Interviewer: What surface does this binder cover on its target, a Dna2/Cas4 domain-containing protein from Sporomusa?

Designer: An exposed strand, the helices beside it and nearby polar loops. All the structures and binding effects here come from prediction, not laboratory measurement.

Interviewer: The target sequence is: MLLLLGCVLAFVFYYWFHSRRTANLSVYLTDHYMRINEPIPICGAPDAVWIDRNGVLIVGDYKSRMSGQVQDSDIIQLSVYKVLLEHTQRRTVSNKGYLHFKNGRRVCVKLLAEKEIIAIYKQYQKIINGELKARCTNQNGYCQYCSYLDIC

Our first template, the 85-residue starting minibinder, is: ELYPFFGNLDLPPKGRSSSRFLFLAYIDENGNILFVLLAELTLDGKIEIKKKYFPSKKVKNPEKAYKELKKFAEELEKELNKRFR

The two are predicted to dock like this:
Amino acid sequence: MLLLLGCVLAFVFYYWFHSRRTANLSVYLTDHYMRINEPIPICGAPDAVWIDRNGVLIVGDYKSRMSGQVQDSDIIQLSVYKVLLEHTQRRTVSNKGYLHFKNGRRVCVKLLAEKEIIAIYKQYQKIINGELKARCTNQNGYCQYCSYLDIC
Amino acid sequence: ELYPFFGNLDLPPKGRSSSRFLFLAYIDENGNILFVLLAELTLDGKIEIKKKYFPSKKVKNPEKAYKELKKFAEELEKELNKRFR
């Protein structure tokens, strides 16, 4: 009986101790502006960057909405932040990032690799440079939301 | 050389709409904001530009441009969210 109790207490302490350690993240950067020229010219300012005990950086972004579906733009934004950190901080950056919703929910998302962000940027560049006809296709359709017209 | 600043806006949903727009501010080497795009971008690299904005105010210094962009994005988000509650 004493041996079994000792084993249980050791297991409970081990589980509690490791649970604490694996969940223990430190703040690395907040609201930090970054700009790079290579491999592509991009910039951004992640809301939050954490670091784990192994020195791996983890990107996060705070959303003002209560909760919602993860959007492609959320993943792209966090992935750009990952690329910026990789080139400015010289640390390994997790391929998983976090979205923090106003209701306290936190959603983990898998991020794009650098090569995928470069490919997306090149498509952007073609459109911005006028190689593809990129228009506000919903300028007329978006008029149903009236409040967005003030931006144009 | 232009530097797209990657942000987004959290807009309340209306019907089946949701906050899915990427906020891209194009900044020159001197920190001037040349234009801003509100765009939908998919993981397969397609882009649909929803709105363009051409701010008239010039700001030199890339870090100062970031602070102006952040303030602009926050003000725009607040204004748009007021209209939707």

The first mutant swaps the binder's Leu24 to Trp, Ile27 to Leu and Gly45 to Ala. Leu24 rests on the target's Tyr124, while the others only graze the target. Claim: this binds better. Agree?

Designer: Disagree; predicted binding is far worse, with no reliable pose. Tryptophan may crowd Tyr124, but the swaps can't be separated.

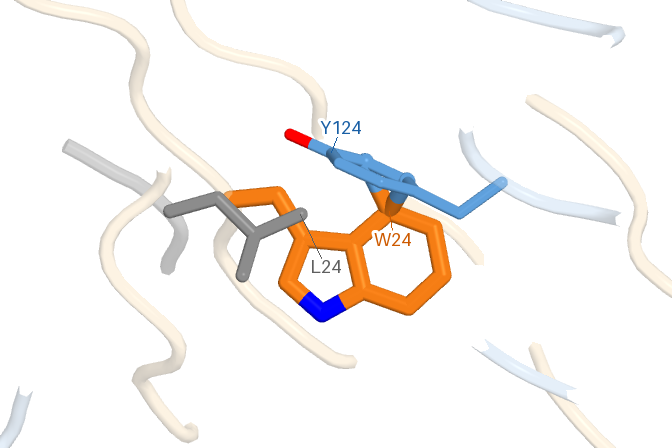
Leu24 to Trp by the target's Tyr124, with the old side chain gray, the new orange and target residues blue. Here and below, any dashes link polar atoms that lie close in one sampled model; the text goes by what most predictions agree on, which may be fewer bonds.

Interviewer: Take Leu22 to Phe with Ile47 to Leu. Leu22 touches the target's Ser73, and Ile47 its Tyr124 and Ile127. Would dropping this mutant mean missing a better binder?

Designer: No, predicted binding falls sharply. The binder's placement becomes uncertain, so contacts can't tell us why.

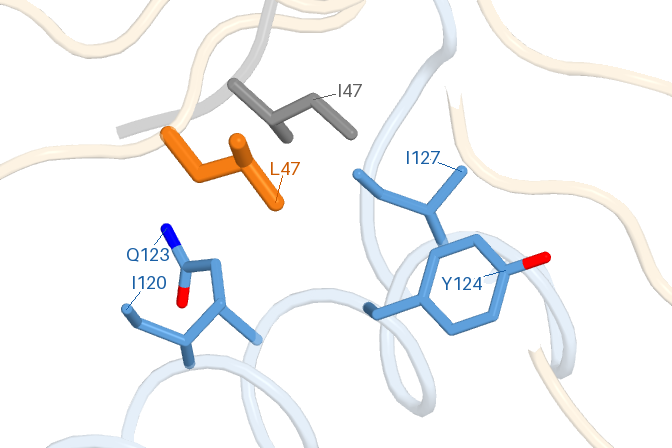
Ile47 to Leu near the target's Ile120, Gln123, Tyr124 and Ile127.

Interviewer: Would Phe21 to Tyr, Ile49 to Leu and Arg83 to Glu hurt? The first two brush the target's Ser73 and Ile127, respectively; Arg83 has no lasting contact.

Designer: Yes, they're predicted to hurt, and no dependable pose emerges. Perhaps they disturb the binder's own fold.

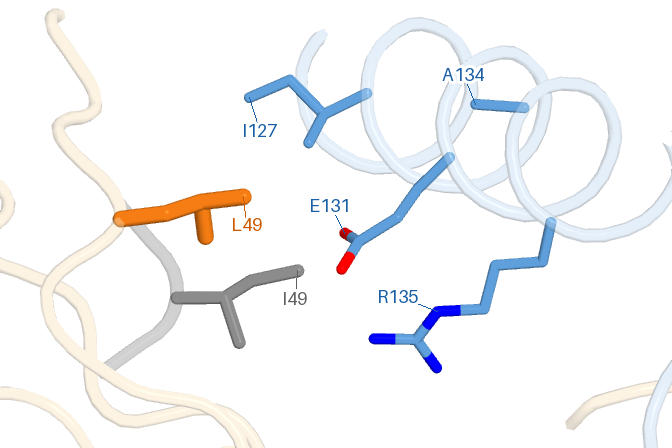
Ile49 to Leu near the target's Ile127, Glu131, Ala134 and Arg135.

Interviewer: How would you describe Phe21 to Ile with Lys51 to Ile? Phe21 skims the target's Ser73, and Lys51 lies against its Ile151 and Cys152.

Designer: Strongly negative in the prediction, without a trustworthy pose. Both mutants altering Phe21 suffer, though neither isolates it.

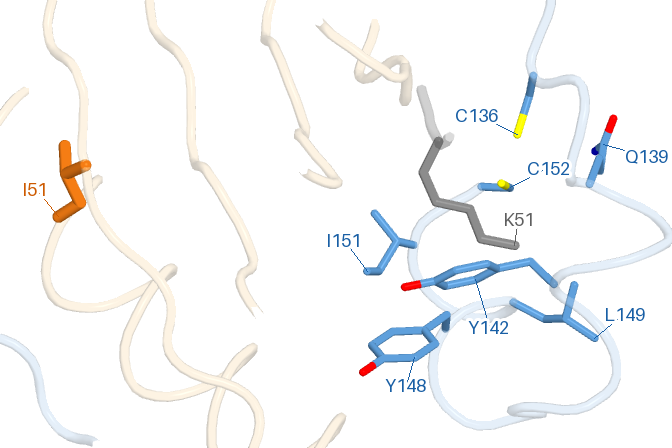
Lys51 to Ile, laid onto the template's pose, near the target's Tyr148, Ile151 and Cys152.

Interviewer: Would Ser17 to Thr, Glu48 to Lys and Leu80 to Met improve the template? None keeps steady contact with the target.

Designer: No, it's a lateral change in predicted binding. The new residues also stay clear, which probably explains why even a charge reversal is tolerated.

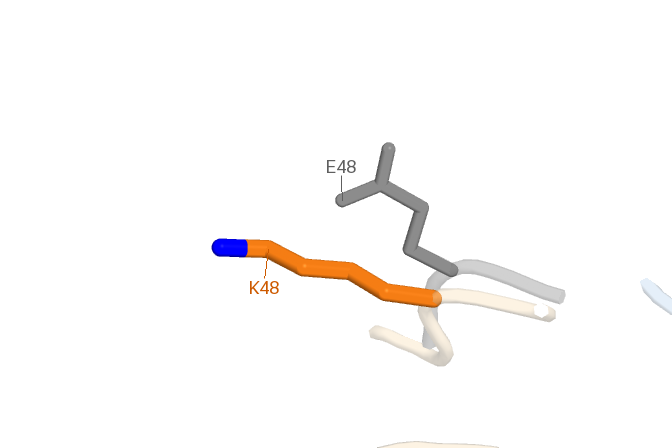
Glu48 to Lys, with the old binder laid onto the new pose and no target residue close enough to draw.

Interviewer: Consider Glu1 to Asp with Leu43 to Met. Glu1 touches the target's Pro41. Leu43 nestles against its Asp72, Ile75, Ile76 and Leu112, with a backbone hydrogen bond to Asp72. I claim stronger binding.

Designer: I disagree; it's predicted to be weaker. The pose shifts, both positions lose their contacts, and the binder's Asp10 approaches the target's Asp74. Lost packing and charge repulsion could both contribute.

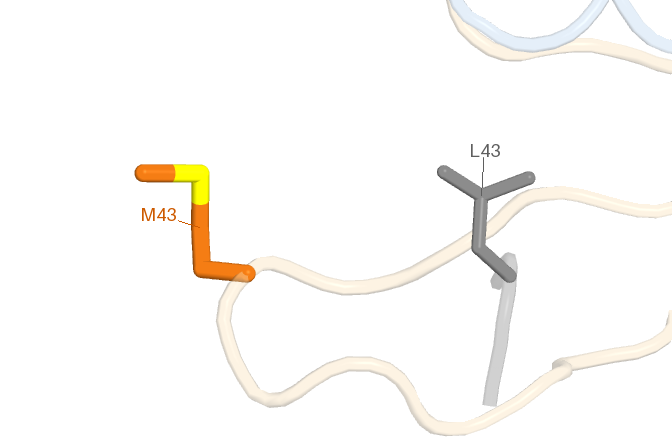
Leu43 to Met, with the old binder laid onto the new pose and no target residue close enough to draw.

Interviewer: What about Leu24 to Phe, Lys50 to Ser and Phe84 to Ile? Only Leu24 steadily touches the target, at Tyr124. Would skipping this cost us a better binder?

Designer: No, predicted binding declines, and the pose is unresolved. Both aromatics tried at 24 may be too bulky, though each comes with other swaps.

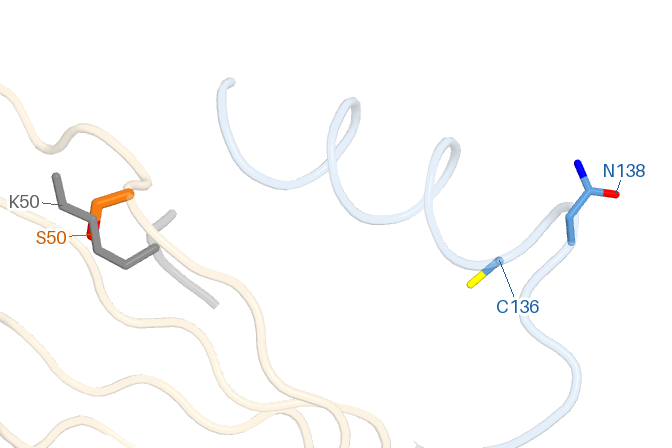
Lys50 to Ser near the target's Cys136 and Asn138.

Interviewer: Would Tyr26 to His with Phe84 to Tyr do harm? Tyr26 leans on the target's Ile128; Phe84 has no stable partner.

Designer: No real effect is predicted. His26 instead packs against and hydrogen-bonds to the target's Tyr124, while Tyr84 grazes its Asn140. One contact seems to compensate for another.

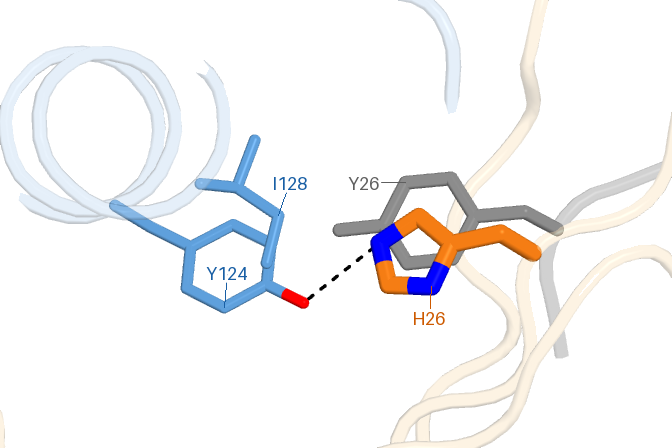
Tyr26 to His beside the target's Tyr124 and Ile128.

Interviewer: What's the impact of Glu1 to Leu, Asn8 to Trp and Asp10 to Glu? Glu1 meets the target's Pro41, and Asn8 hydrogen-bonds to its Lys63, Asp74 and Gln77. Asp10 touches its Lys63, bonds to Ser64's backbone and forms a salt bridge with Arg65.

Designer: Very negative, by prediction, with no credible pose. I suspect tryptophan is too large and greasy for that polar cluster, but the other swaps may share the blame.

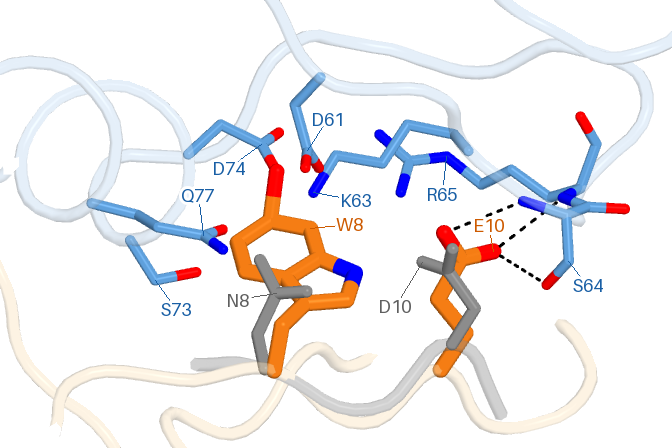
Asn8 to Trp and Asp10 to Glu near the target's Lys63, Ser64, Arg65, Asp74 and Gln77.

Interviewer: Would Pro4 to Val with Asn8 to Ser improve our hit? Pro4 sits against the target's Ile42 and Tyr121 and pairs backbones with Cys43. Asn8 has those three polar partners.

Designer: Yes, a predicted improvement, and this becomes the template. In a shifted pose, Val4 hydrogen-bonds backbone to backbone with both Pro41 and Cys43 of the target, while Ser8 retains Lys63 and Gln77. Valine has the backbone NH that proline lacks, which plausibly extends the strand pairing, though serine may help too.

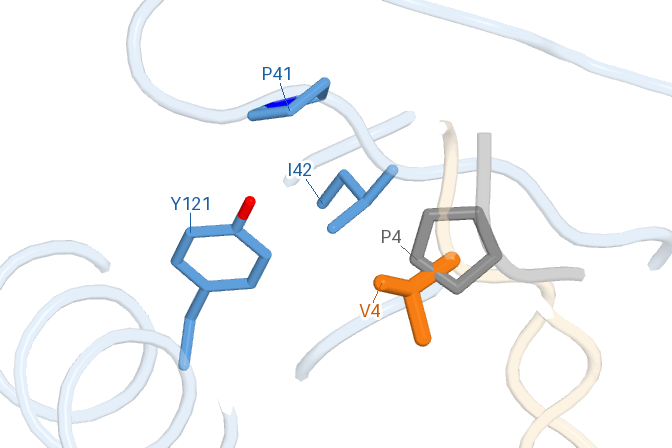
Pro4 to Val by the target's Pro41, Ile42 and Tyr121.

Interviewer: Now Glu1 to Arg, Phe5 to Tyr and Glu29 to Pro. Glu1 touches the target's Pro41, Phe5 covers its Tyr33, Cys43 and Gly44, and Glu29's backbone bonds to its Arg35. Claim: a better binder.

Designer: Disagree; it's predicted to be about equal. The pose moves, and Arg1 gains a hydrogen bond to the target's Asn37 backbone. Pro29 keeps Arg35, but Tyr5 loses Tyr33 and the binder's Phe6 loses its backbone bond to Cys43. The changes apparently cancel.

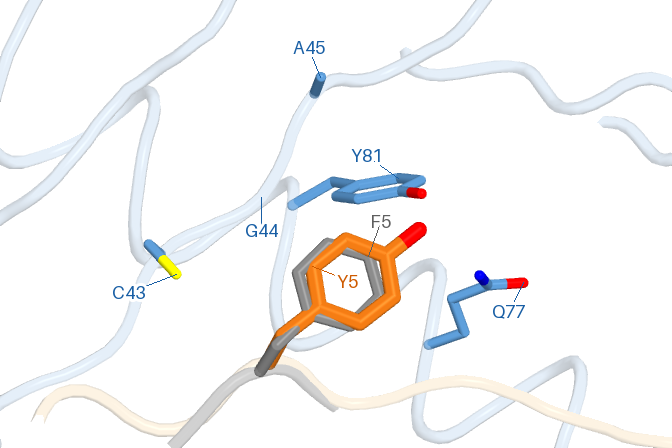
Phe5 to Tyr near the target's Cys43, Gly44 and Ala45, with the old binder laid onto the new pose.

Interviewer: I'm tempted to drop Val4 to Trp with Phe6 to Met. Val4 pairs with the target's strand and touches Tyr121; Phe6 contacts its Ile42, Val80, Tyr124 and Cys43's backbone. Would I miss something better?

Designer: No, predicted binding drops steeply. Trp4 keeps the pairing and adds the target's Ile42 and Tyr124, while Met6 leaves those two for Ile76, Gln77 and Tyr81, keeping Val80. The binder shifts and loses packing elsewhere. Tryptophan may wedge it out of place, or the ring at 6 may be missed.

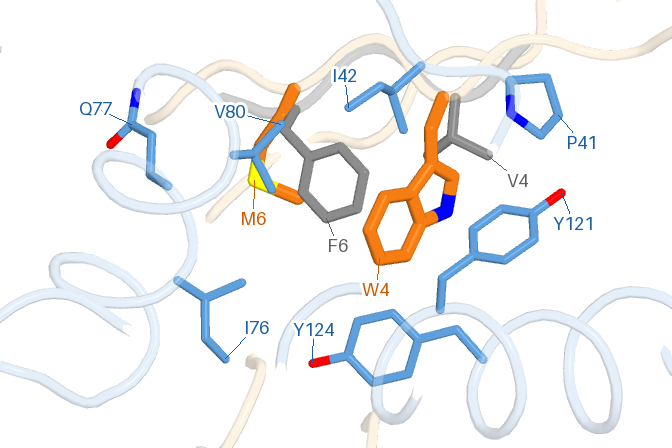
Val4 to Trp and Phe6 to Met among the target's Ile42, Ile76, Val80, Tyr121 and Tyr124.

Interviewer: Would Val4 to Ile, Tyr26 to Leu and Asp28 to Glu hurt? Val4 lies along the target's strand and Tyr121, Tyr26 on its Ile128, and Asp28 on its Tyr148.

Designer: No, little change is expected. Ile4 keeps the pairing and reaches the target's Ile128, Leu26 adds Leu132, and Glu28 hydrogen-bonds to Tyr148. Packing lost elsewhere may offset those gains.

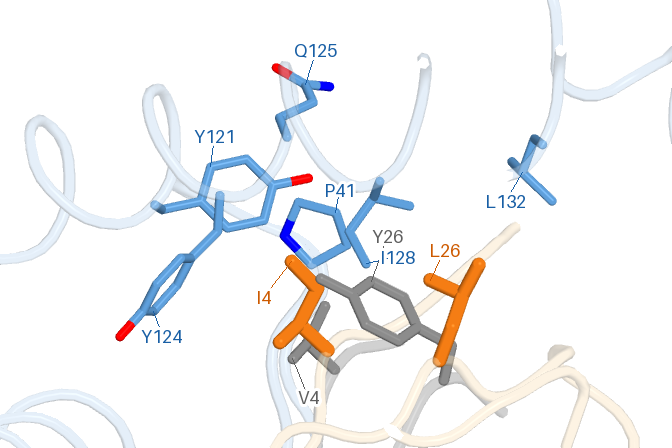
Val4 to Ile and Tyr26 to Leu near the target's Tyr121, Tyr124, Ile128 and Leu132.

Interviewer: How would you rate Pro12 to Gly, Tyr26 to Leu and Ile47 to Leu? Pro12 has no steady partner, Tyr26 touches the target's Ile128, and Ile47 its Gln123, Tyr124 and Ile127.

Designer: Positive in the prediction, so all three enter the template. Gly12 stays unengaged. Leu26 keeps the target's Ile128 and adds Tyr148, Leu47 trades Ile127 for Ile120, and their backbones bond to Tyr124 and Gln123, respectively. They may seat that helix better, but neither earns sole credit: Leu26 also appears in a neutral mutant, and Leu47 in a much poorer one with Phe22.

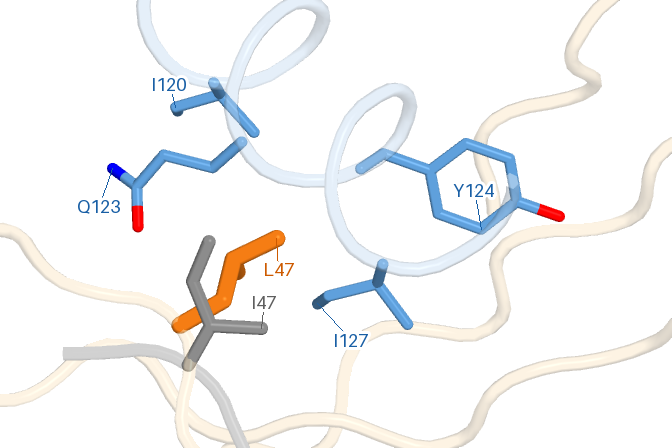
Ile47 to Leu against the target's Ile120, Gln123, Tyr124 and Ile127.

Interviewer: Would Phe5 to Asp with Lys70 to Phe be an upgrade? Phe5 covers the target's Cys43 and Gly44, and Lys70 forms salt bridges with its Asp31 and Asp47.

Designer: No, a predicted setback. Asp5 hardly reaches the strand, and Phe70 has no lasting contact. Losing nonpolar cover and charge pairing together probably explains it.

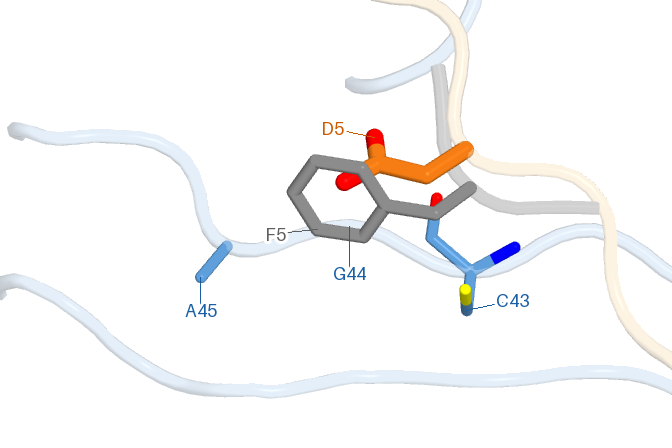
Phe5 to Asp by the target's Cys43, Gly44 and Ala45.

Interviewer: Take Glu1 to Gln, Pro13 to Glu and Tyr66 to Ile. Glu1 brushes the target's Asn37, and Pro13 has no regular contact. Tyr66 hydrogen-bonds to its Asp31 and rests on Tyr33 and Ala45. Claim: this binds better.

Designer: Agree, as predicted binding goes, and it's the new template. Gln1 and Glu13 only skim the target, and Ile66 keeps just Tyr33. The binder's Phe6 trades its backbone bond to Cys43 for one to Gln77. These contacts don't clearly explain the gain.

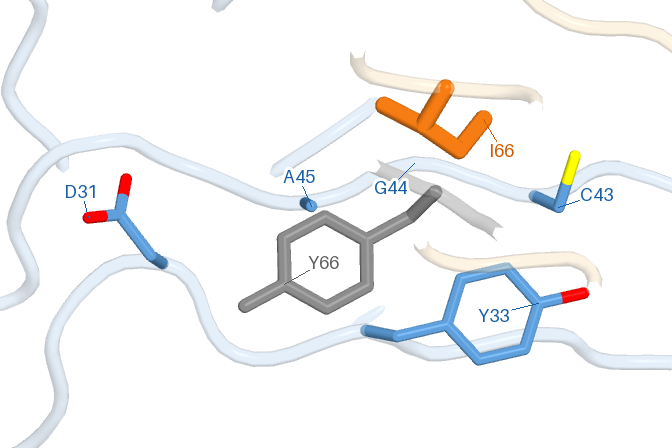
Tyr66 to Ile near the target's Asp31, Tyr33 and Ala45.

Interviewer: Could I discard Leu2 to Ile, Arg16 to Ser and Glu29 to Asp without missing a better binder? Leu2 touches the target's Tyr148, Arg16 nothing steadily, and Glu29 grazes its Arg35.

Designer: Yes, predicted binding weakens. Yet Ile2 keeps Tyr148, Ser16 brushes the target's Gln69, and Asp29 gains a salt bridge with Arg35. The contacts leave the decline unexplained.

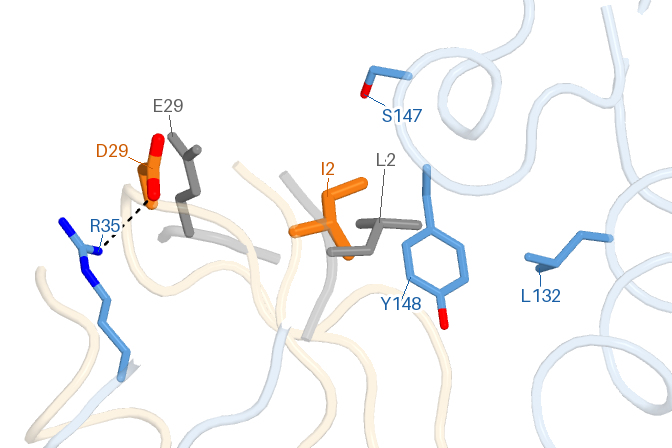
Leu2 to Ile and Glu29 to Asp near the target's Arg35 and Tyr148.

Interviewer: Would Leu2 to Pro with Lys52 to Glu hurt? Leu2 rests on the target's Tyr148, and Lys52 forms a salt bridge with its Glu131.

Designer: No, it's expected to bind about the same. Pro2 keeps Tyr148, while Glu52 faces a like charge. The binder's Phe35 and Phe54 gain packing on the target's Leu132, which may compensate.

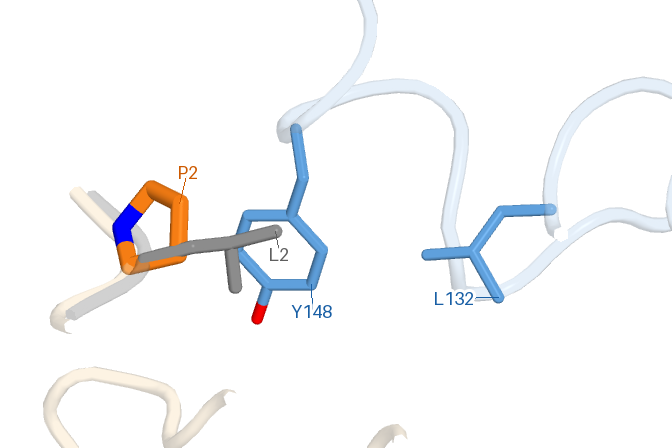
Leu2 to Pro near the target's Leu132 and Tyr148.

Interviewer: Which design comes out best?

Designer: The template carrying Gln1, Val4, Ser8, Gly12, Glu13, Leu26, Leu47 and Ile66. It has a confident modelled interface and is predicted to bind far better than the start.

Its sequence is: QLYVFFGSLDLGEKGRSSSRFLFLALIDENGNILFVLLAELTLDGKLEIKKKYFPSKKVKNPEKAIKELKKFAEELEKELNKRFR

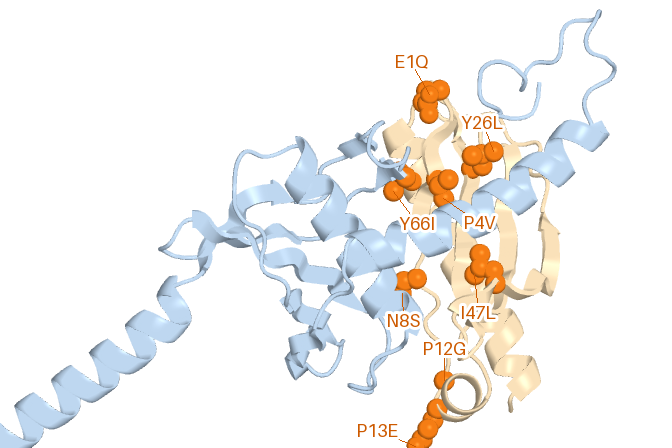
The final complex, with the target pale blue, the binder pale orange and side chains that differ from the start as orange spheres.

Interviewer: So what does this target want?

Designer: The predictions favor a binder strand pairing with the target's Pro41 and Cys43, with a modest branched residue at binder position 4 and aromatics at 3, 5 and 6. They favor leucines at 24, 26 and 47 against the target helix running from Ile120 to Ile128. A small polar residue at 8 suits the target's Lys63, Asp74 and Gln77, while the binder's Asp10 and Lys70 complement its Arg65 and Asp47.

They discourage tryptophan at 4 or 8, aromatics at 22 or 24, and giving up the ring at 5 together with the positive charge at 70. Those lessons all come from combined swaps, so each remains an inference.